# Reading a minibinder interface on inorganic pyrophosphatase

A lone tryptophan sits among the many charged side chains of the binding site on this bacterial inorganic pyrophosphatase. Facing the site is a 94-residue minibinder with three helices.

Target sequence: MTHLLHDISLGETGETVNTFVEIPKGSMHKIEYRHETNLFALDRVEPDIFAKPVNYGFISQTWDEDNDPLDSLIITSEPLPTGVLVVARVIGVLNFVDGGENDHKIICIPDDDRNDGDTVNEITDLPEVLKEKLKHHFMHYKDLKKPGSTEVQGWGSKEDAWKIIEESNNRYLEKFKAN

Starting binder: NEARLRALQAAVVSLNQQVRALRQELKVVNQAKLAADGREAARLEQRYQAVKQQARVLNRRARALRFDAIDVELIIRGEGEEGESTRNKFVKRN

Here is the predicted structure of the unmutated complex.
């Protein structure tokens, strides 16, 4: 059985990442990858007003300070199913804080998207409506339980994103590959 | 150091504009491929991949210059030292 965090490489450093879909675009199902069992599991069903605006996933061979793999937002016109591997270009980062901890979201485009994604190189190439929708979602999705617990700090560049990715990969190597 | 920073930032902007043009070309080449038959479609697919590779090369150059600009910004703020390199730190770590 291929382990999605350990057996799949980070990708081609500086060019692409390998990322797996957890929550399809439009879904209210909070599906999480659990590396201990190598399974996708439903954590809970969210209120429909907080359905994910884009595909949400994790990047292989990464580890964040909050003891989870680094998160990705994978922009496609139609939803991708849970568990799909996407080879993705990195176009930037949404800088986000949850409960005082960094929980930044790496913004990804499929490396081959001849319908829409091929023309997107950086955050400023995204439609403004989509950028506002993403900020609004992450600002408010905890409002029914923990109002004010999240902070959207703005957009970072591709270079900012790669710095975060490489720090997260180094943390992964230190935690799982150090002897 | 302020003049050096402005020059680096201008170069990054210029490279990103060139990458955008190449990514628009991907759309044009793929549209031509969809209208073509066997051998011409295969040739256009090779062109598509070549344009993607050109965009990747320019992205690498822009990334390197952006990290250089970060280094100069840190020096201007008094938080960095001449000779330190953000891109070299990433290369050594990987």
């Amino acid at each position: 059985m291929t382990h999605l965090l350990h057996d799949i490489s980070l990708g081609e450093t500086g060019e692409t990442v390998n990322t797996f879909v957890e929550i399809p675009k439009g879904s209210m199902h909070k599906i999480e990858y659990r590396h201990e069992t190598n399974l996708f599991a439903l954590d809970r069903v969210e209120p429909d007003i907080f359905a994910k605006p884009v595909n949400y996933g994790f990047i292989s061979q990464t580890w964040d300070e909050d003891n989870d793999p680094l998160d990705s937002l994978i922009i496609t016109s139609e939803p991708l199913p849970t568990g799909v591997l996407v080879v993705a270009r990195v176009i930037g980062v949404l800088n986000f804080v949850d409960g005082g901890e960094n929980d930044h979201k790496i913004i990804c485009i499929p490396d081959d998207d001849r319908n829409d994604g091929d023309t997107v190189n950086e955050i400023t190439d995204l439609p403004e409506v989509l950028k506002e929708k993403l900020k609004h979602h992450f600002m408010h999705y905890k409002d029914l339980k923990k109002p004010g617990s999240t902070e959207v700090q703005g957009w970072g560049s591709k270079e900012d994103a790669w710095k975060i990715i490489e720090e997260s990969n180094n943390r992964y190597l230190e935690k799982f590959k150090a002897n | 150091n302020e003049a050096r920073l402005r020059a680096l930032q201008a170069a990054v902007v210029s490279l990103n504009q060139q990458v955008r043009a190449l990514r628009q070309e991907l759309k044009v080449v793929n549209q031509a491929k969809l209208a073509a038959d066997g051998r011409e479609a295969a040739r256009l697919e090779q062109r598509y991949q070549a344009v993607k590779q050109q965009a990747r090369v320019l992205n690498r150059r822009a990334r390197a210059l952006r990290f250089d600009a970060i280094d100069v910004e840190l020096i201007i703020r008094g938080e960095g030292e001449e000779g330190e390199s953000t891109r070299n730190k990433f290369v050594k770590r990987n």

Each candidate makes one substitution in the baseline, the best design so far. All structures and changes in binding described here are computed, not measured.

## Candidate 1: I70D

Q: Assume I70D is introduced in helix 2 of the binder. Is binding to the target predicted to drop?

A: No, it is predicted to rise. Ile70 has no lasting contact with the target, whereas Asp70 forms a salt bridge with the target's Lys163. This charge pairing probably accounts for the gain, although the binder's Arg66 also picks up a hydrogen bond to target Ser157. I70D joins the baseline.

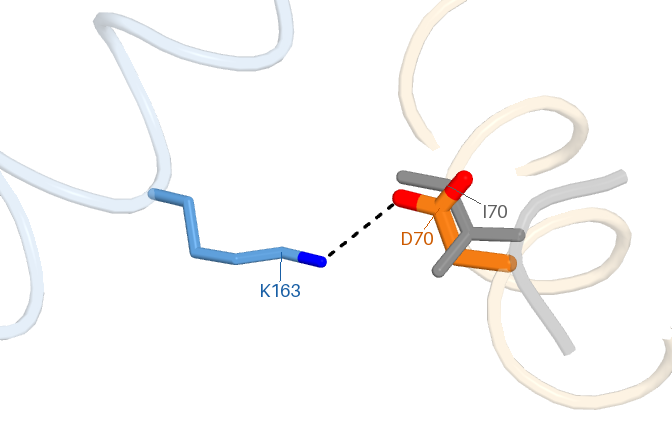
I70D beside target Lys163, with the old side chain in gray, the new one in orange and the target residue in blue. Each close-up shows one of several predicted models, with close polar atoms joined by dashes; a bond that most other predictions lack is treated as absent in the text.

## Candidate 2: K89Q

Q: If we swap in K89Q on helix 3, is the binder expected to hold onto the target any differently?

A: Not really; predicted binding is about the same. Neither lysine nor glutamine engages the target steadily here, so the charge appears dispensable. The baseline keeps Lys89.

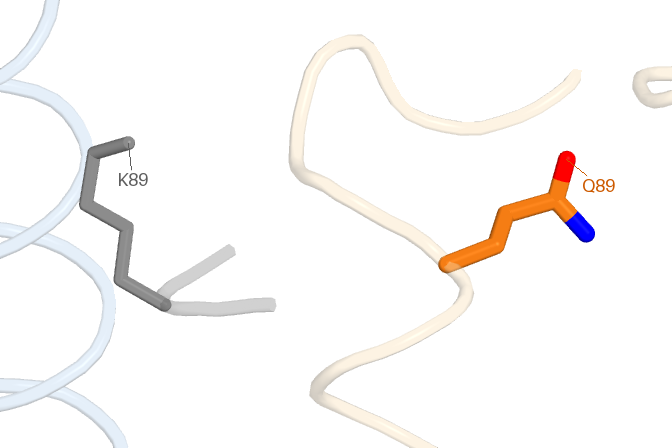
K89Q, with the old binder laid onto the new pose and no target residue near enough to draw.

## Candidate 3: D70E

Q: Predict the effect of D70E, in helix 2, on complex formation.

A: Complex formation is predicted to be disfavoured. Glu70 still pairs with target Lys163, but the hydrogen bond from binder Arg66 to target Ser157 disappears. With the charge unchanged, glutamate's extra methylene may simply suit the spacing less well. Asp70 stays.

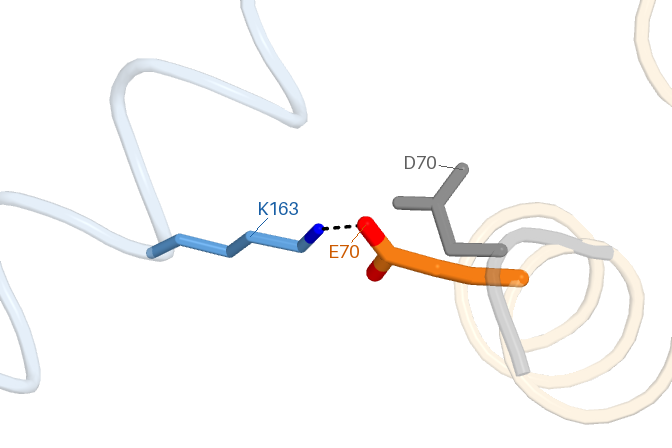
D70E beside target Lys163.

## Candidate 4: R56K

Q: Assume R56K is made in helix 2. Is binding predicted to drop?

A: Yes, it is predicted to drop. Like arginine, Lys56 rests against target Glu15 and forms a salt bridge with target Asp111. Farther away, binder Arg23 loses its salt bridge to target Asp118 and its packing against Asn121, while other contacts form. The shorter lysine may keep its partners at the cost of a poorer fit elsewhere. Arg56 stays.

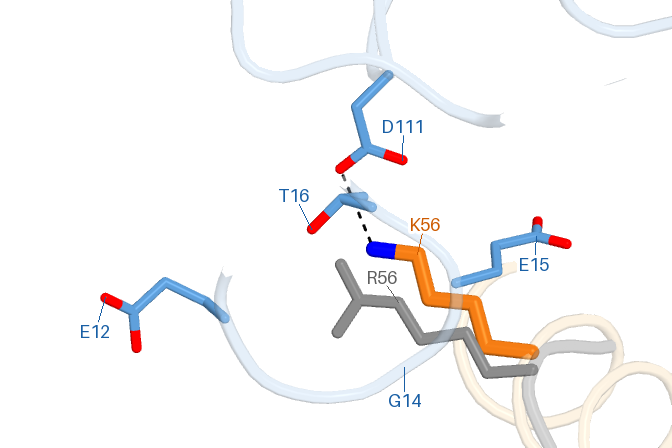
R56K among target Glu12, Gly14, Glu15, Thr16 and Asp111.

## Candidate 5: K33D

Q: With K33D swapped into helix 1, does the modelled binder hold on any differently?

A: Yes, its predicted hold is far weaker. Lys33 lies near the target's Arg114, another positive charge, so aspartate might seem a natural partner. Yet the variant cannot be placed reliably on the target, leaving no contacts to explain the loss. One possibility is that an added acid disturbs the existing pairing of Arg114 with binder Glu45. Lys33 stays.

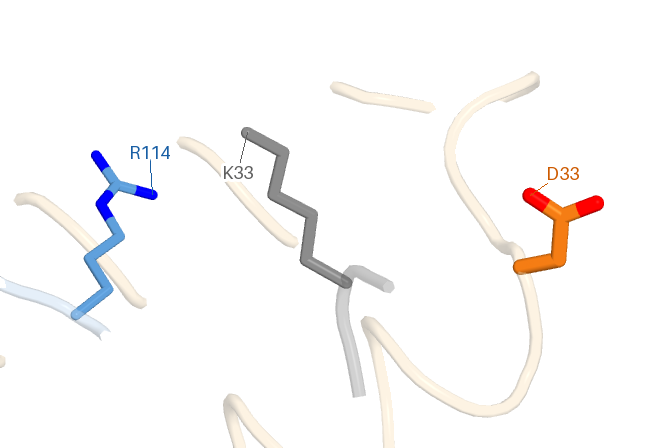
K33D near target Arg114, with the variant laid onto the earlier design's pose.

## Candidate 6: E45K

Q: Predict the outcome of E45K, in helix 2, for complex formation.

A: Complex formation is predicted to be strongly disfavoured. Glu45 forms a salt bridge with target Arg114, and the lysine variant has no trustworthy binding geometry. Turning an attraction into a repulsion is the likely cause. Glu45 stays.

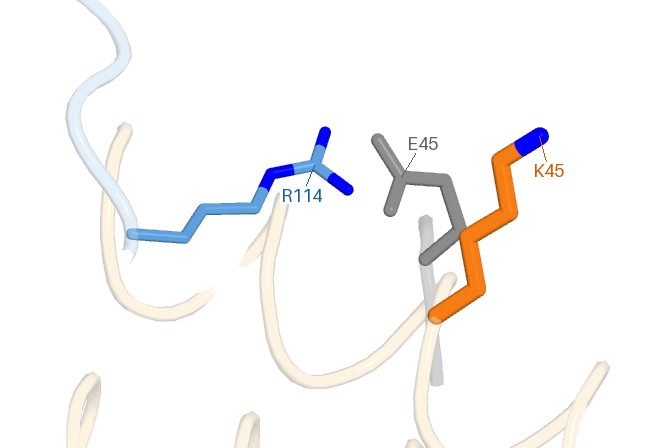
E45K near target Arg114.

## Candidate 7: L26K

Q: Suppose L26K is introduced in helix 1. Is binding predicted to fall?

A: Yes, it is predicted to fall sharply. Leu26 lies against target Asp118. Lys26 keeps that contact and adds a salt bridge, but it also approaches the target's positive Arg89, and binder Arg23 loses both its salt bridge and its backbone hydrogen bond to Asp118. The lysine seems to compete for an acid that already has a partner. Leu26 stays.

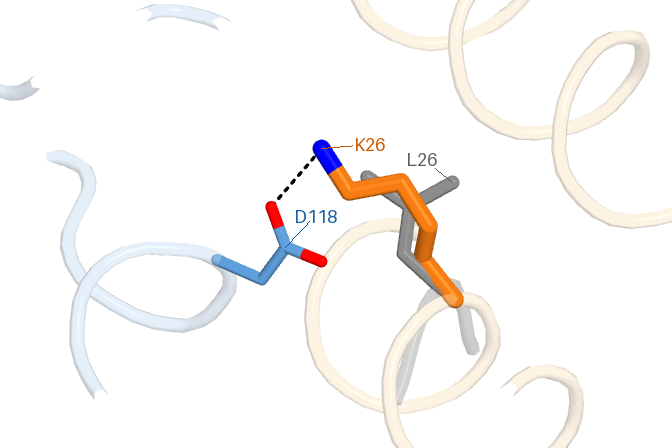
L26K beside target Asp118.

## Candidate 8: N88S

Q: If we swap in N88S on helix 3, does the predicted hold change?

A: Not appreciably. Neither asparagine nor the smaller serine makes a persistent target contact. A hydrogen bond appears between binder Thr86 and target Lys163 without evident benefit, and the baseline keeps Asn88.

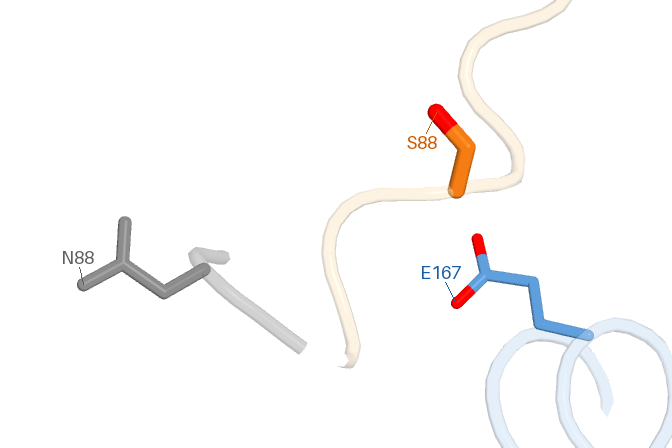
N88S near target Glu167, with the old binder laid onto the new pose.

## Candidate 9: F67Q

Q: Predict how F67Q, in helix 2, affects complex formation.

A: The complex is predicted to be less favoured. Phe67 nestles against target Lys163, which Gln67 only grazes, and binder Arg56 loses its salt bridge to target Asp111. Lysine has a long hydrocarbon stem, and an aromatic ring plausibly covers it better than a polar amide does. Phe67 stays.

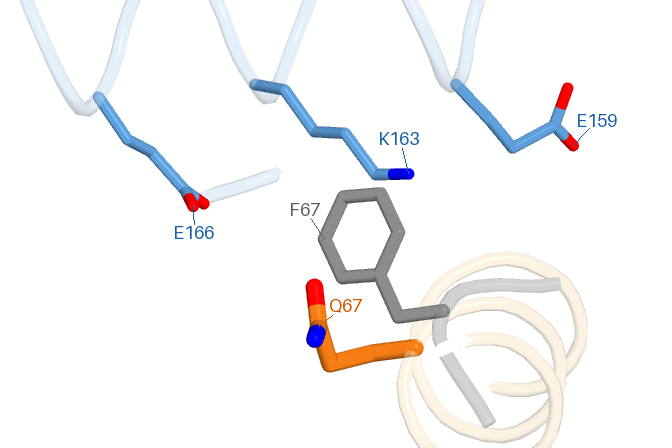
F67Q with target Glu159, Lys163 and Glu166.

## Candidate 10: A62V

Q: Assume helix 2 carries A62V. Is binding predicted to drop?

A: Yes, weaker binding is predicted. Both alanine and valine merely brush target Glu159. Next door, however, binder Arg63 loses its hydrogen bond to the backbone of target Gly14 and its contact with Trp162, the site's tryptophan. The branched valine, also less suited to a helix, may unsettle its neighbour. Ala62 stays.

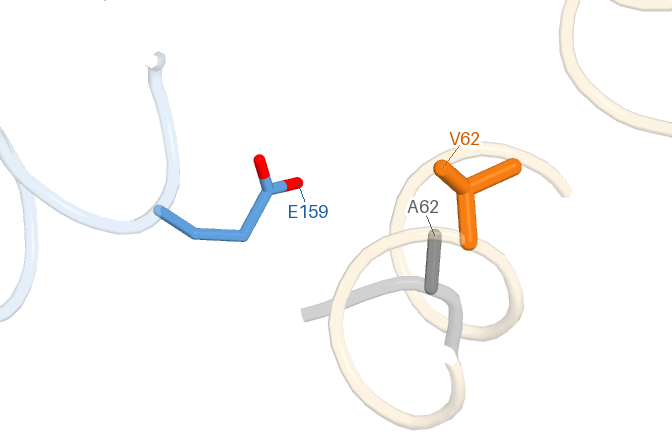
A62V beside target Glu159.

## Candidate 11: R87F

Q: If we swap in R87F on helix 3, is the binder expected to hold on any differently?

A: Yes, it is predicted to hold on better. Arg87 has no stable partner on the target, while Phe87 settles against Thr13 and Gly14 in a target loop. A threonine methyl and the open backbone of glycine plausibly make a good seat for a flat ring. The binder also shifts position, rearranging the contacts of its Asn59 and Arg63, so the gain may not all be local. R87F joins I70D in the baseline.

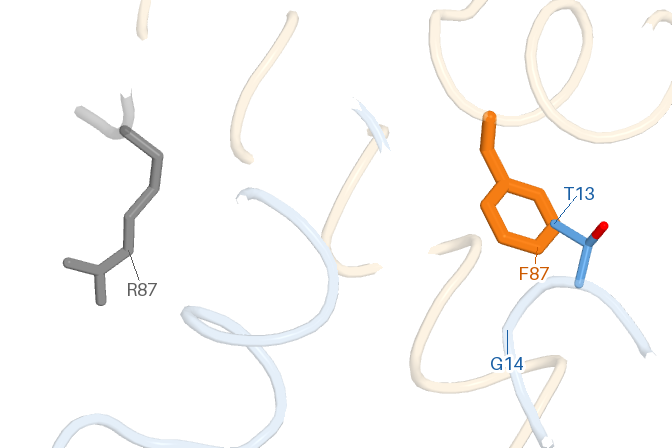
R87F with target Thr13 and Gly14, the old binder laid onto the new pose.

## Candidate 12: N59W

Q: Predict the outcome of N59W, in helix 2, for complex formation.

A: The complex is predicted to be far less favoured. Asn59 hydrogen-bonds to target Glu15 and Lys158. Trp59 instead bonds to the backbone of target Gly14 and leans on Lys158 and Glu159, while binder Arg63 loses its contacts with the latter pair. The indole is probably too bulky for this polar spot. Asn59 stays.

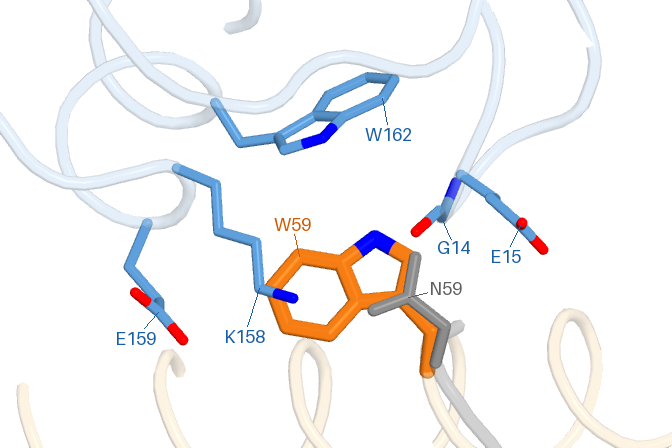
N59W among target Gly14, Glu15, Lys158, Glu159 and Trp162.

## Candidate 13: R93H

Q: Assume R93H is introduced at the end of helix 3. Is binding predicted to drop?

A: No, it is predicted to stay about level. Arg93 forms a salt bridge with target Glu166, hydrogen-bonds to that residue's backbone and to Asn169, and touches Leu173. His93 retains only the Leu173 contact. Polar contacts so near the chain's end may be worth little, perhaps because water competes for them. The baseline keeps Arg93.

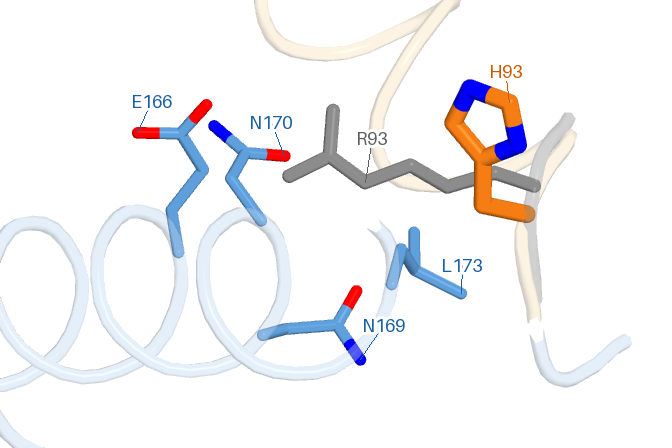
R93H with target Glu166, Asn169, Asn170 and Leu173.

## Candidate 14: K27H

Q: With K27H swapped into helix 1, does the modelled binder hold on any differently?

A: Yes, it is predicted to lose much of its hold. Both side chains lie against target Thr119, and only a distant contact between binder Asn94 and target Leu10 is lost. The contacts do not explain so large an effect, though lysine's charge may suit this acidic stretch of the target. Lys27 stays.

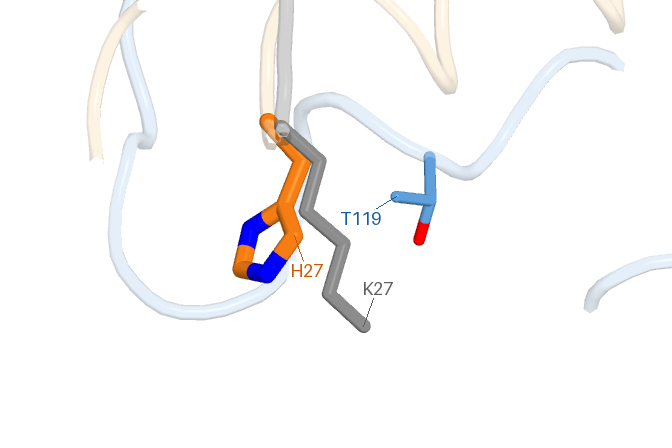
K27H beside target Thr119.

## Candidate 15: R63V

Q: Predict the effect of R63V, in helix 2, on complex formation.

A: Complex formation is predicted to be favoured. Arg63 touches target Gly14, Lys158 and Trp162 and forms a salt bridge with Glu159, but its charge lies close to that of Lys158. Val63 contacts only Trp162. Among the accompanying changes, binder Asn16 gains a hydrogen bond to target Lys158, and binder Arg66 a salt bridge with target Asp160. A compact nonpolar group probably suits the tryptophan while relieving the repulsion. R63V joins the baseline.

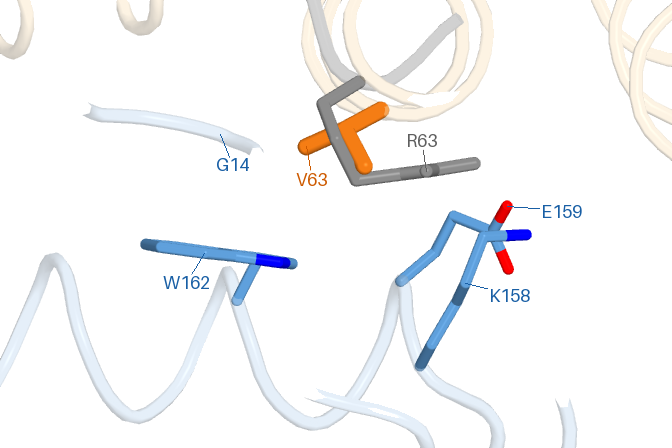
R63V among target Gly14, Lys158, Glu159 and Trp162.

## What this target wants from a binder

The best design of the series is I70D/R87F/R63V, predicted to bind far better than the start, with a confidently modelled interface.

Final binder: NEARLRALQAAVVSLNQQVRALRQELKVVNQAKLAADGREAARLEQRYQAVKQQARVLNRRAVALRFDADDVELIIRGEGEEGESTFNKFVKRN

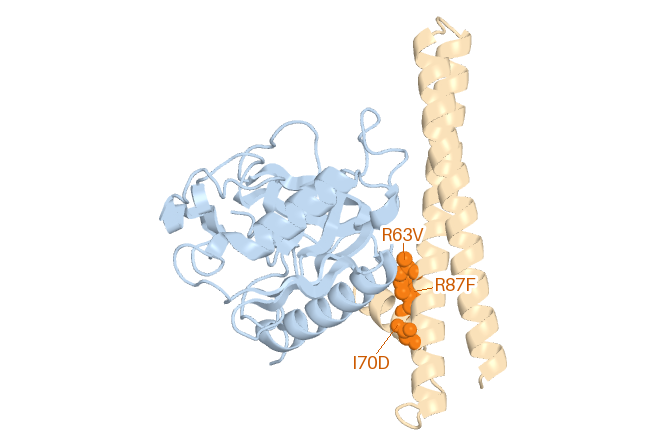
The whole final complex, with the target in pale blue, the binder in pale orange and the side chains that differ from the start as orange spheres.

Around the target's Trp162, the predictions favour nonpolar binder side chains: a compact valine at 63 and a phenylalanine at 67, with another phenylalanine at 87 over target Thr13 and Gly14. Binder Phe90 also packs broadly here, though no candidate tests it. Alongside this patch, they favour a short acid at 70 for target Lys163, a small alanine at 62, asparagine at 59 for target Glu15, and arginine over lysine at 56 for target Asp111.

Along the target loop from Arg114 to Thr119, the predictions favour keeping the binder's Leu26, Lys27, Lys33 and Glu45, since the substitution tried at each is very costly. Binder positions 88, 89 and 93 tolerate the changes tried.

The predictions argue against reversing charges near target Arg114, adding a rival positive charge beside target Asp118, and adding bulk at binder positions 59 or 62. A salt bridge appears to help only when its length and neighbouring charges suit the site.